# Minibinder design against a bacterial SRPBCC family protein

The target was a bacterial SRPBCC family protein, possibly a single domain of it.

Target sequence: MASVVKSFITSAPLDAVWDALRAVDQLHTRLVPGFVVDTAMDGHTRLVTFASGAIVREPLITVDDDLHRVVWTSEGGATTHYNGVARASAHPDGTEVEWSADFLPDDVRDHIERAMAAGIGAMKATLDLLADSPRPDVTTPGSGQTMQNSLPSGSRKTT

Starting minibinder: HNEEDEDDEEEREEIRELIRRLERELRRLEEEKQRLREEVMKLFKEGKGFSYIQPDEISEELFEVIEEVNKIRRLLAELYAELQ

Backbone model:
């Protein structure tokens, strides 16, 4: 059995990071947009579509609000056995996020590592935006426009 | 500011009309996406849900519909922001 572990630090607070991690049915919007393009639920299993075109089933094993830990397995991809774990923990500089996978066969390790590297990149980019937002219960007073793809910033009005 | 806003209101109404068309198309595509998801889930139960080496036609069709849904959702988000 082979293993891959990836981690990063984000300045986003632990509760905001965990809120994103525990939204297991919203991978493509809340956690790893651009790495995952769709997430559908079938009971406690998610059907995950990756930007690569790969589609897998991911049975969810645990969502633990006390440990800030999500555990899942994967079916229909490159592995014959897979145990994935995502966990958030407090860190002096914000929150540490760790994604680990244990899998068979051993010879897909480089493939899994590359996919996890891409996933970690998308995850960090997304979670770092939570550090820049006010608390979710405060307004985002955007007032700028107006760009195509914008996060709202101040000036949306033109009058 | 009565005199300044004729062009702005015409533009806003054009945006509202585009939103309505995109929302109708989004509803249609979301239904098709759901149908294709169910077909793919059925193939998984039959041991045929792999698309990692050579995607089958159903997996390719689902991926294309997902991409179009996501594009329309992003465009709608921008258009809603323009009306705020």
């Amino acid at each position: 059995m082979a293993s891959v572990v990836k981690s990063f630090i984000t300045s986003a607070p632990l509760d905001a990071v965990w809120d994103a991690l525990r939204a297991v049915d919203q991978l493509h919007t809340r956690l790893v947009p651009g790495f995952v393009v769709d997430t559908a639920m079938d009971g406690h299993t998610r059907l995950v579509t990756f930007a690569s075109g790969a589609i897998v089933r991911e049975p969810l094993i645990t969502v633990d609000d006390d440990l800030h830990r999500v555990v899942w397995t994967s079916e229909g991809g490159a592995t014959t056995h897979y145990n994935g774990v995502a966990r958030a923990s407090a860190h002096p500089d914000g929150t540490e996020v760790e994604w680990s996978a244990d899998f068979l066969p051993d010879d897909v390790r480089d493939h899994i590592e590359r996919a996890m590297a891409a996933g970690i990149g998308a995850m960090k980019a997304t979670l770092d935006l939570l550090a820049d937002s006010p608390r979710p219960d405060v307004t985002t007073p955007g007032s700028g426009q107006t760009m195509q793809n914008s996060l709202p910033s101040g000036s949306r009005k033109t009058t | 500011h009565n005199e300044e806003d004729e062009d702005d209101e015409e533009e806003r109404e054009e945006i509202r009309e585009l939103i309505r068309r995109l929302e109708r198309e989004l509803r249609r595509l979301e239904e098709e996406k759901q149908r294709l998801r169910e077909e793919v889930m059925k193939l998984f139960k039959e041991g045929k849900g792999f698309s990692y080496i050579q995607p089958d036609e159903i997996s390719e069709e689902l991926f294309e519909v997902i991409e179009e849904v996501n594009k329309i959702r992003r465009l709608l988000a921008e258009l809603y922001a323009e009306l705020q």

All structures and binding outcomes here were predicted by computer, and none was measured.

## Trial 1: N2E

N2E left predicted binding essentially unchanged. Position 2 lay in the loop at the binder's N-terminus, where neither asparagine nor glutamate kept up any contact with the target. The binder settled somewhat differently, but the added negative charge had no evident partner. The starting design remained the parent.

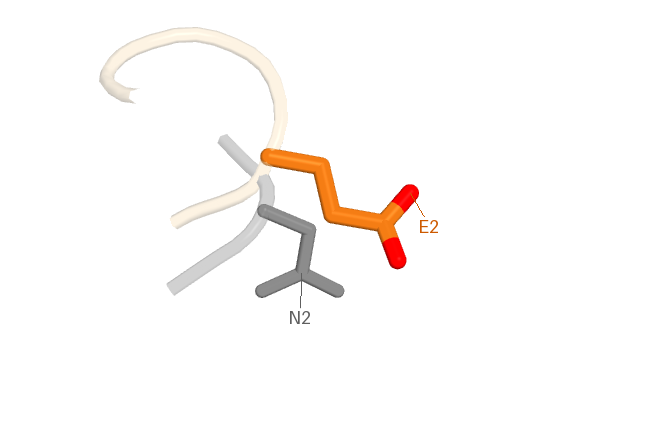
N2E with the old binder laid onto the new pose; close-ups show the old side chain in gray, the new one in orange and target residues in blue, though none is near enough to appear here. Each close-up shows one of several predicted models, with close polar atoms joined by dashes; the discussion ignores those that don't recur across predictions.

## Trial 2: E67M

E67M, in the binder's second helix, was predicted to boost binding. The glutamate had only grazed V37 on a target strand, whereas methionine rested against it, with some movement of the binder. A flexible, nonpolar side chain is a plausible improvement over a carboxylate beside a valine, since it can cover the hydrophobic surface without burying a charge. This variant became the parent.

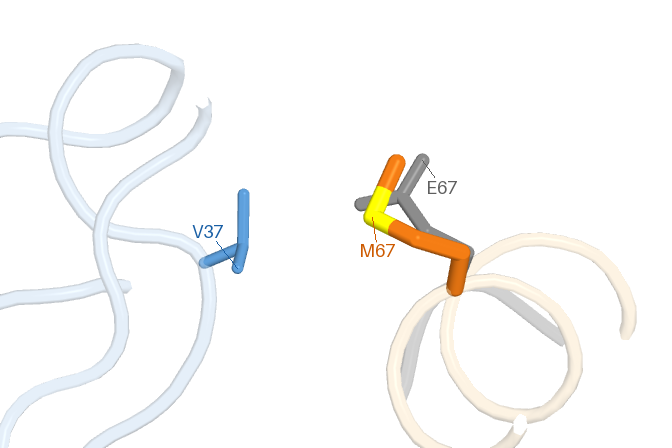
E67M beside target V37.

## Trial 3: R37K

The calculation strongly disfavored R37K, in the binder's first helix. Arginine had formed a salt bridge with target D38, hydrogen-bonded to the backbone of target T39 and lain against target A40. Lysine retained the salt bridge and the A40 contact but lost the hydrogen bond. Positive charge alone was apparently not enough: arginine's longer reach and broad guanidinium group probably let it engage more of this strand at once. R37 stayed.

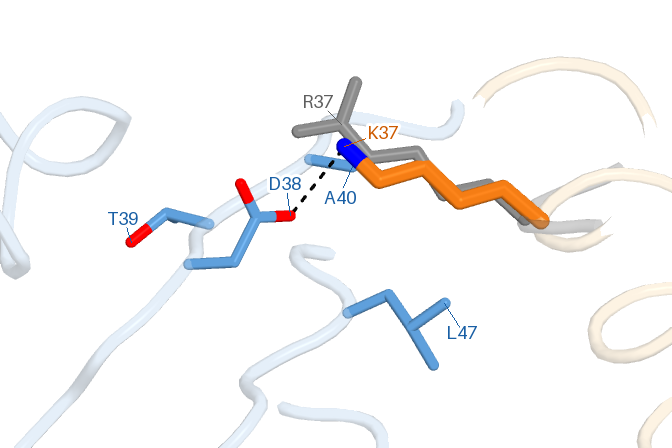
R37K with target D38, T39, A40 and L47.

## Trial 4: E10A, K33R and K45R

Together, E10A, K33R and K45R were superior to the parent by the score. All lay in the binder's first helix. Position 10 was out of contact before and after, while R33 and R45 inherited the lysines' salt bridges to target D38 and D42, respectively. Elsewhere, binder F44 lost its contact with target G76.

Arginine can meet a carboxylate with two hydrogen bonds, which may have improved these pairings, but the gain could not be assigned to any one substitution. All three were carried forward.

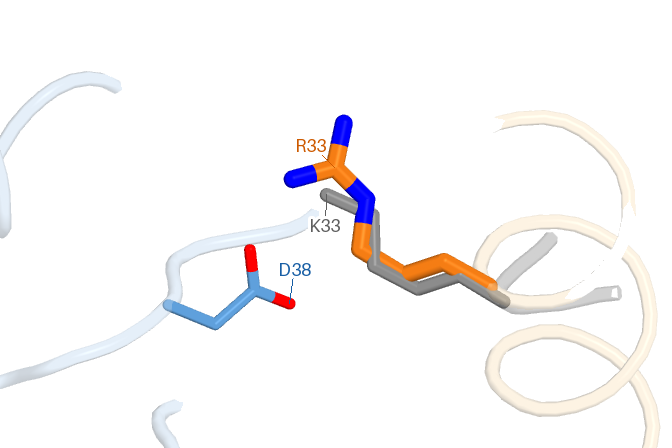
K33R beside target D38.

## Trial 5: F63Y and I66K

F63Y with I66K was predicted to diminish binding sharply. In the parent's second helix, F63 had covered target T49, A51 and G53, and I66 had nestled against target V37, D38 and T49. The variant could not be placed reliably on the target, so its contacts were unknown.

Although target D38 might seem a partner for lysine, the substitution took a branched hydrophobic group away from target V37 and put a charge in its place. That was a plausible cause, but this trial could not separate it from the added hydroxyl at 63. The parent was kept.

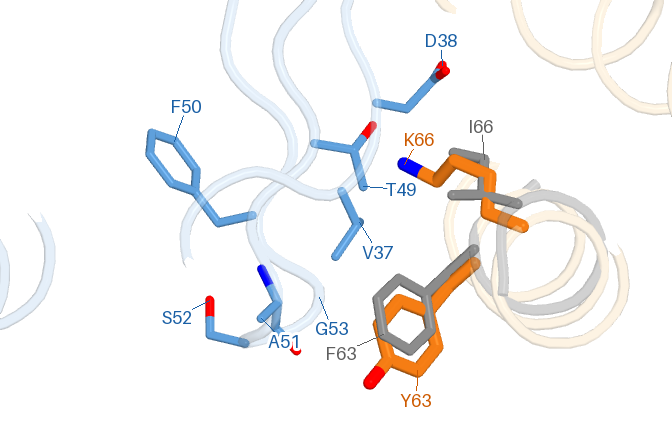
I66K and F63Y, with the variant laid onto the parent's pose, near target V37, D38 and T49 through G53.

## Trial 6: F50L and I66E

The pair F50L and I66E was far inferior by the score. Binder F50, in the loop between the helices, had only brushed target G76, while I66 had fitted against target V37, D38 and T49. Again the model found no dependable arrangement for the complex. Glutamate at 66 would bring a negative charge close to both an aspartate and a valine, making it the likelier culprit, although F50L may have contributed. Neither substitution was retained.

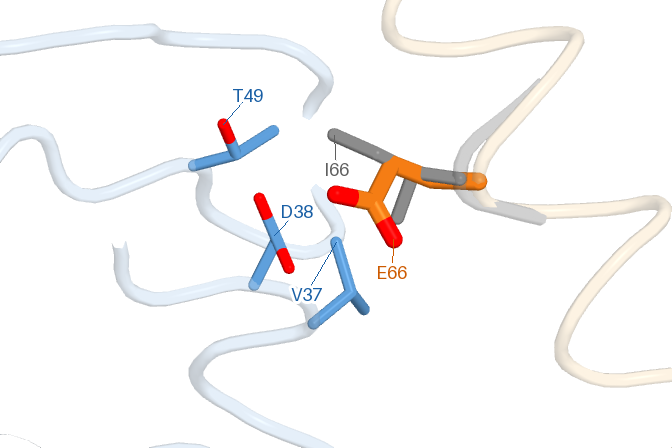
I66E near target V37, D38 and T49, with the variant laid onto the parent's pose.

## Trial 7: F44Q

On its own, F44Q was heavily disfavored by the calculation. The phenylalanine, in the binder's first helix, had pressed against target strand residues L47, V56 and R57. Glutamine gave up these contacts and instead hydrogen-bonded to the backbone of target I55, with the binder in a different pose. The large ring probably served as a hydrophobic anchor, for which a polar bond was poor compensation. F44 was kept.

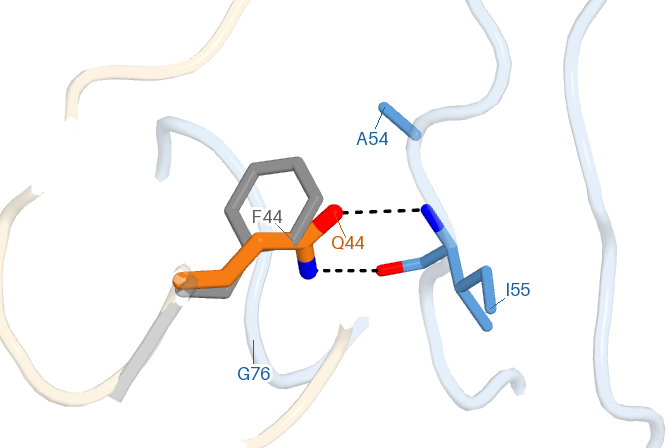
F44Q with target A54, I55 and G76, the old binder laid onto the new pose.

## Trial 8: F44A and I66K

Combining F44A and I66K diminished predicted binding severely. The parent's contacts from F44 to target L47, V56 and R57, and from I66 to target V37, D38 and T49, gave way to a complex too uncertain to interpret. Alanine is nonpolar but much too small to replace a phenyl ring, and lysine again put a charge at 66. Each helix thus lost a hydrophobic contact residue, and either loss might have sufficed. The parent stood.

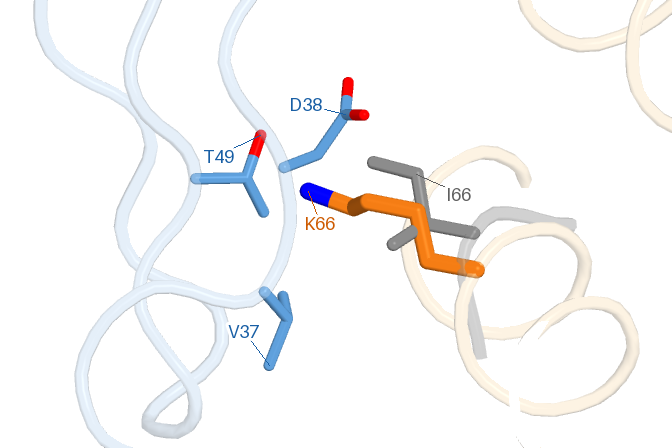
I66K by target V37, D38 and T49, with the variant superimposed on the parent's pose.

## Trial 9: K42A and S59K

K42A plus S59K was favored by the calculation. Binder position 42, in the first helix, did not engage the target with either residue. In the second helix, S59 had scarcely reached target I55, whereas K59 lay against it and hydrogen-bonded to its backbone. The binder moved somewhat, and its F50 gained contact with target E75.

Lysine's hydrocarbon stem can cover an isoleucine while its amine reaches a backbone carbonyl. This suggested S59K as the source of the gain, though it was not tested apart from K42A. Both entered the parent.

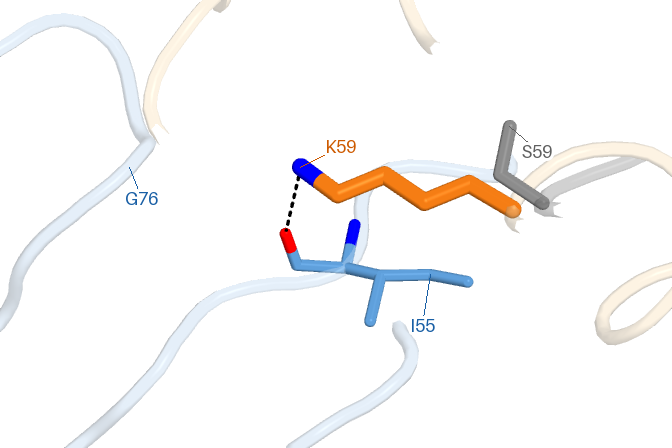
S59K with target I55 and G76.

## Trial 10: F63Y and I66V

F63Y and I66V, both in the binder's second helix, were jointly neutral by the score. Y63 stayed against target T49 and G53, and its contact with target A51 became a backbone hydrogen bond. The shorter V66 still met target V37 and D38 but no longer reached T49.

The aromatic and branched hydrophobic character of the two positions survived, which probably explains the tolerance. Tyrosine being acceptable here also pointed toward I66K as the problem in trial 5. The parent was unchanged.

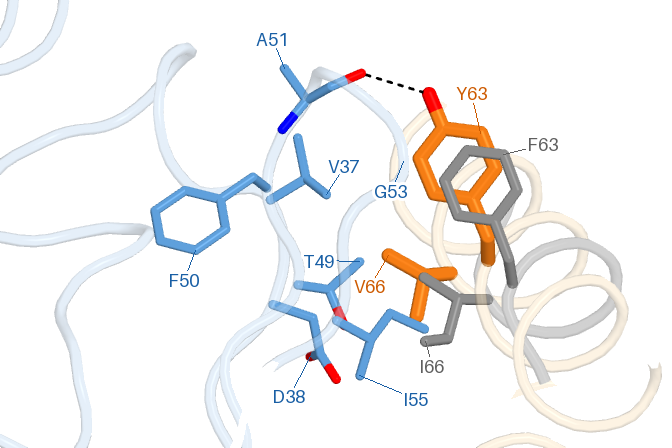
F63Y and I66V among target V37, D38, T49, F50, A51, G53 and I55.

## Trial 11: F50L, K59Q and F63Y

The combination of F50L, K59Q and F63Y was predicted to diminish binding. In the binder's loop, F50 had leaned on target E75, but leucine only skimmed target I55 and G76. Q59 kept the side-chain contact with target I55 and lost the backbone hydrogen bond. Y63 preserved the contacts with target T49, A51 and G53 and added a bond to the A51 backbone, while binder F44 regained target G76.

With tyrosine tolerated in trial 10, the smaller loop residue or the loss of lysine seemed more likely responsible, but the two could not be distinguished. None of the substitutions was kept.

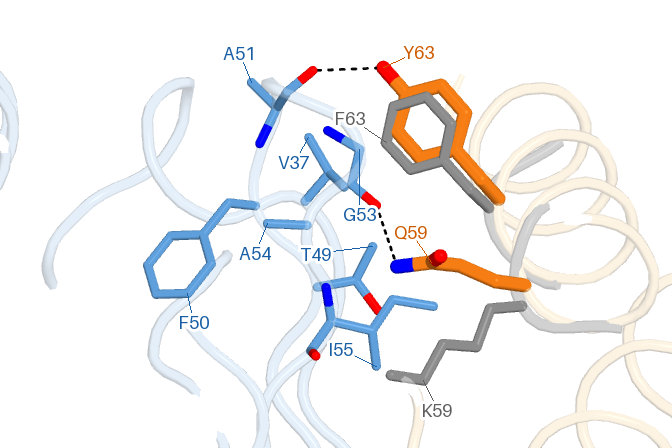
F63Y and K59Q near target V37, T49, A51, G53 and I55, the old binder laid onto the new pose.

## Trial 12: F63Y and R73E

With F63Y and R73E, predicted binding stayed about level. Y63 again held the phenylalanine's contacts with target T49, A51 and G53 and bonded to the A51 backbone. Further along the binder's second helix, R73 had been free of the target, and E73 made only glancing contact with target P152 in a shifted pose. The extra hydrogen bond again brought no evident gain, perhaps because it merely replaced one with water. The parent was retained.

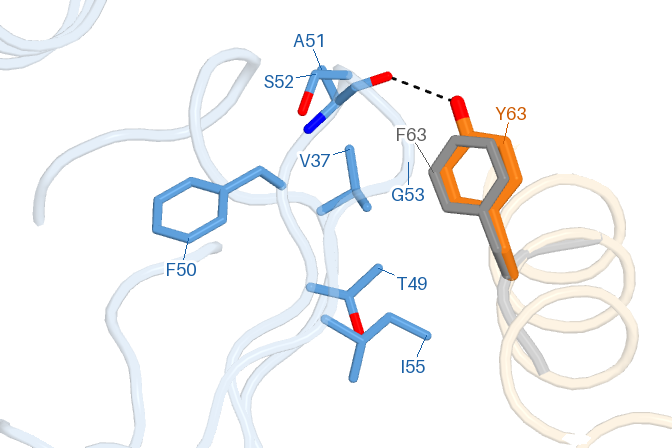
F63Y near target T49, A51, G53 and I55, the old binder laid onto the new pose.

## Trial 13: F63Y, I66V and K71A

The calculation neither favored nor disfavored the set F63Y, I66V and K71A. Y63 covered target T49, A51 and G53 and made its backbone bond to A51, while V66 kept target V37 and D38 and lost T49. Position 71, also in the binder's second helix, lay outside the interface as lysine or alanine, consistent with the resemblance to trial 10. Nothing was carried forward.

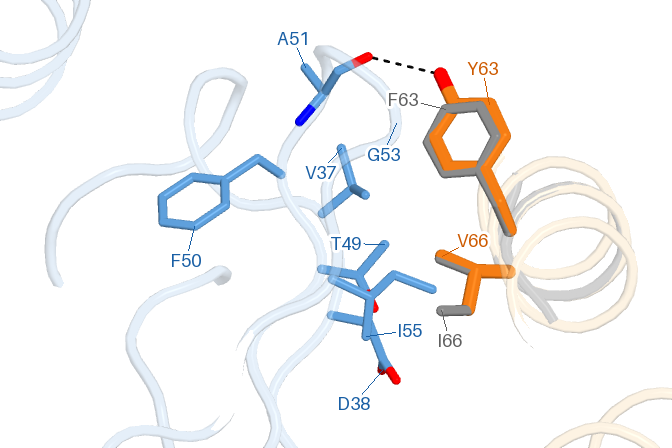
F63Y and I66V near target V37, D38, T49, A51 and G53, the old binder laid onto the new pose.

## Trial 14: E60A

E60A made no appreciable difference to the score. Although next to K59 in the binder's second helix, position 60 had no lasting contact with the target before or after, so its charge seemed dispensable. Binder F44 picked up target G76 again without evident benefit. The parent kept E60.

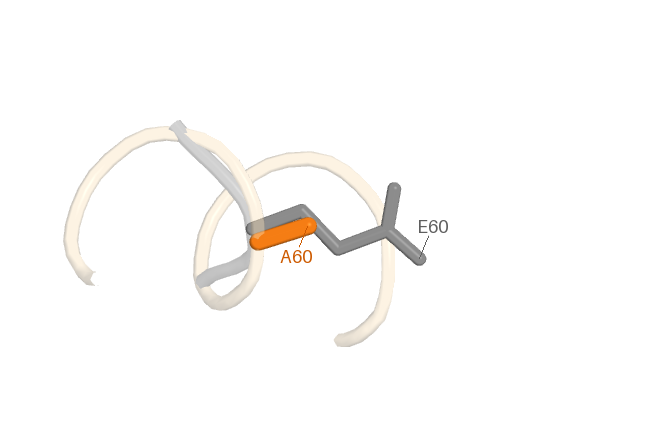
E60A, with no target residue close enough to be drawn.

## Trial 15: E60A and I66V

E60A together with I66V was on a par with the parent by the score. Binder A60 remained clear of the target, and V66 touched target V37 and D38 without reaching T49. Since E60A alone had been neutral, this was the cleanest evidence that isoleucine's extra carbon, and the T49 contact that came with it, mattered little. The parent again stood.

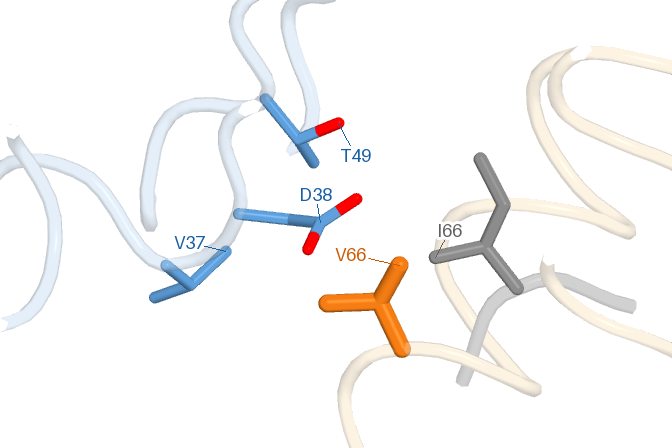
I66V with target V37, D38 and T49.

## Trial 16: E9P, Y52P and I66V

E9P, Y52P and I66V had little net effect on predicted binding. Position 9, early in the binder's first helix, made no contact either way. In the binder's loop, Y52 had lain against target G77 and A78 and hydrogen-bonded to H111 on a target helix. Proline lost that bond and only lightly touched target G76 through A78. V66 lost target T49 as before, binder K59 lost its bond to the target I55 backbone, and binder F44 gained target G76.

The contacts did not explain why so many losses cost so little, though the result suggested that neither hydrogen bond was essential. The variant was not adopted.

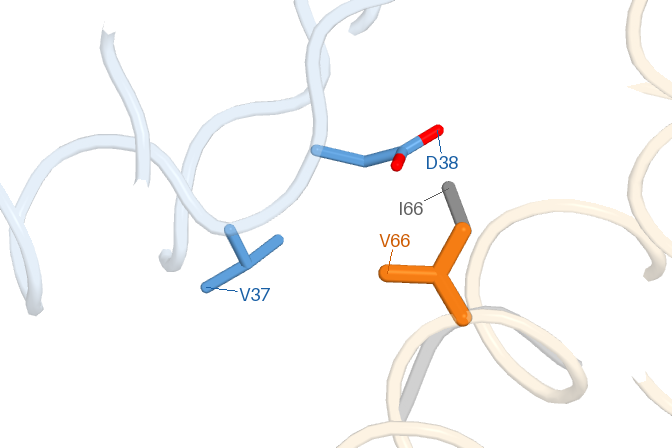
I66V beside target V37 and D38, the old binder laid onto the new pose.

## Trial 17: E68Q

Predicted binding was indifferent to E68Q. This position followed M67 in the binder's second helix, but neither glutamate nor glutamine engaged the target, so neutralizing the charge had no obvious interaction to affect. The parent was left as it was.

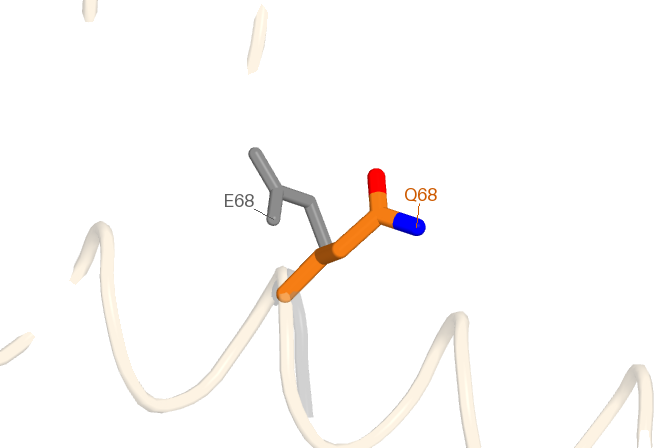
E68Q, with no target residue near enough to show.

## Trial 18: A81P

A81P roughly matched the parent in the calculation. The position lay near the end of the binder's second helix, out of contact with the target in both designs. Proline disrupts helices, but probably had little to disturb so close to the C-terminus. Binder K59 again lost its hydrogen bond to the target I55 backbone at no clear cost. A81 was retained.

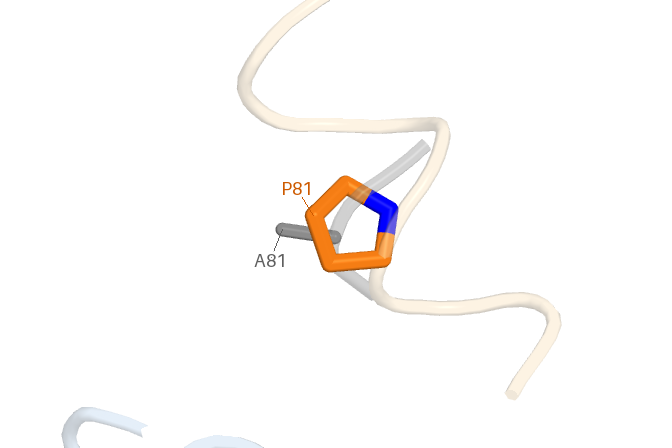
A81P with the old binder laid onto the new pose and no target residue within drawing range.

## The final design

The best design overall came from trial 9 and carried E10A, K33R, K42A, K45R, S59K and E67M. It was far superior to the start by the score, and its interface was predicted with confidence.

Final sequence: HNEEDEDDEAEREEIRELIRRLERELRRLEEERQRLREEVMALFREGKGFSYIQPDEIKEELFEVIMEVNKIRRLLAELYAELQ

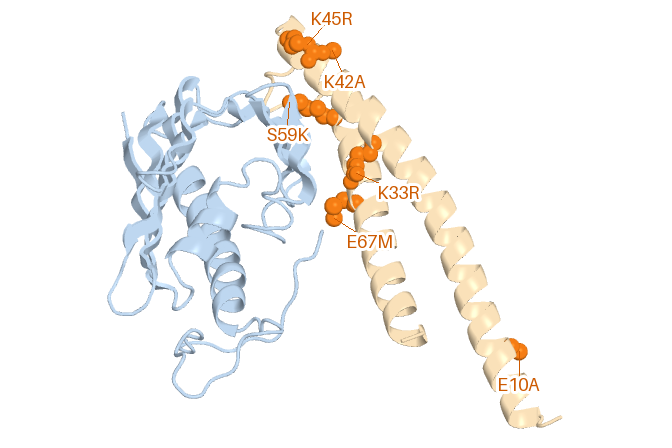
The whole final complex, with the target in pale blue, the binder in pale orange and side chains that differ from the start as orange spheres.

## What the predictions favor

The predictions favored two helices laying hydrophobic side chains across the target's strands, with arginines meeting the nearby aspartates. On the binder's first helix, a large hydrophobic ring suited position 44, against target L47, V56 and R57. Binder V40 and M41 also covered target L47 but were never varied. Arginine was clearly preferred to lysine at binder position 37, beside target D38, although its bond to the target T39 backbone was absent from the final model. Binder R33 and R45, paired with target D38 and D42, were supported only as part of a group.

On the second helix, the calculation favored methionine at 67 against target V37, and accepted isoleucine or valine at 66 and phenylalanine or tyrosine at 63, over target T49, A51 and G53. Lysine at 59, along target I55, belonged to a favored pair. Binder L62, against target I55, and N70, bonded to the target V37 backbone, went untested.

The changes to avoid were a polar or small residue at binder position 44, lysine at 37 and a charge of either sign at 66, the last inferred only from combined substitutions. Leucine at binder position 50 likewise appeared only in disfavored combinations. Added hydrogen bonds did not by themselves boost predicted binding, and single substitutions away from the interface left it about the same.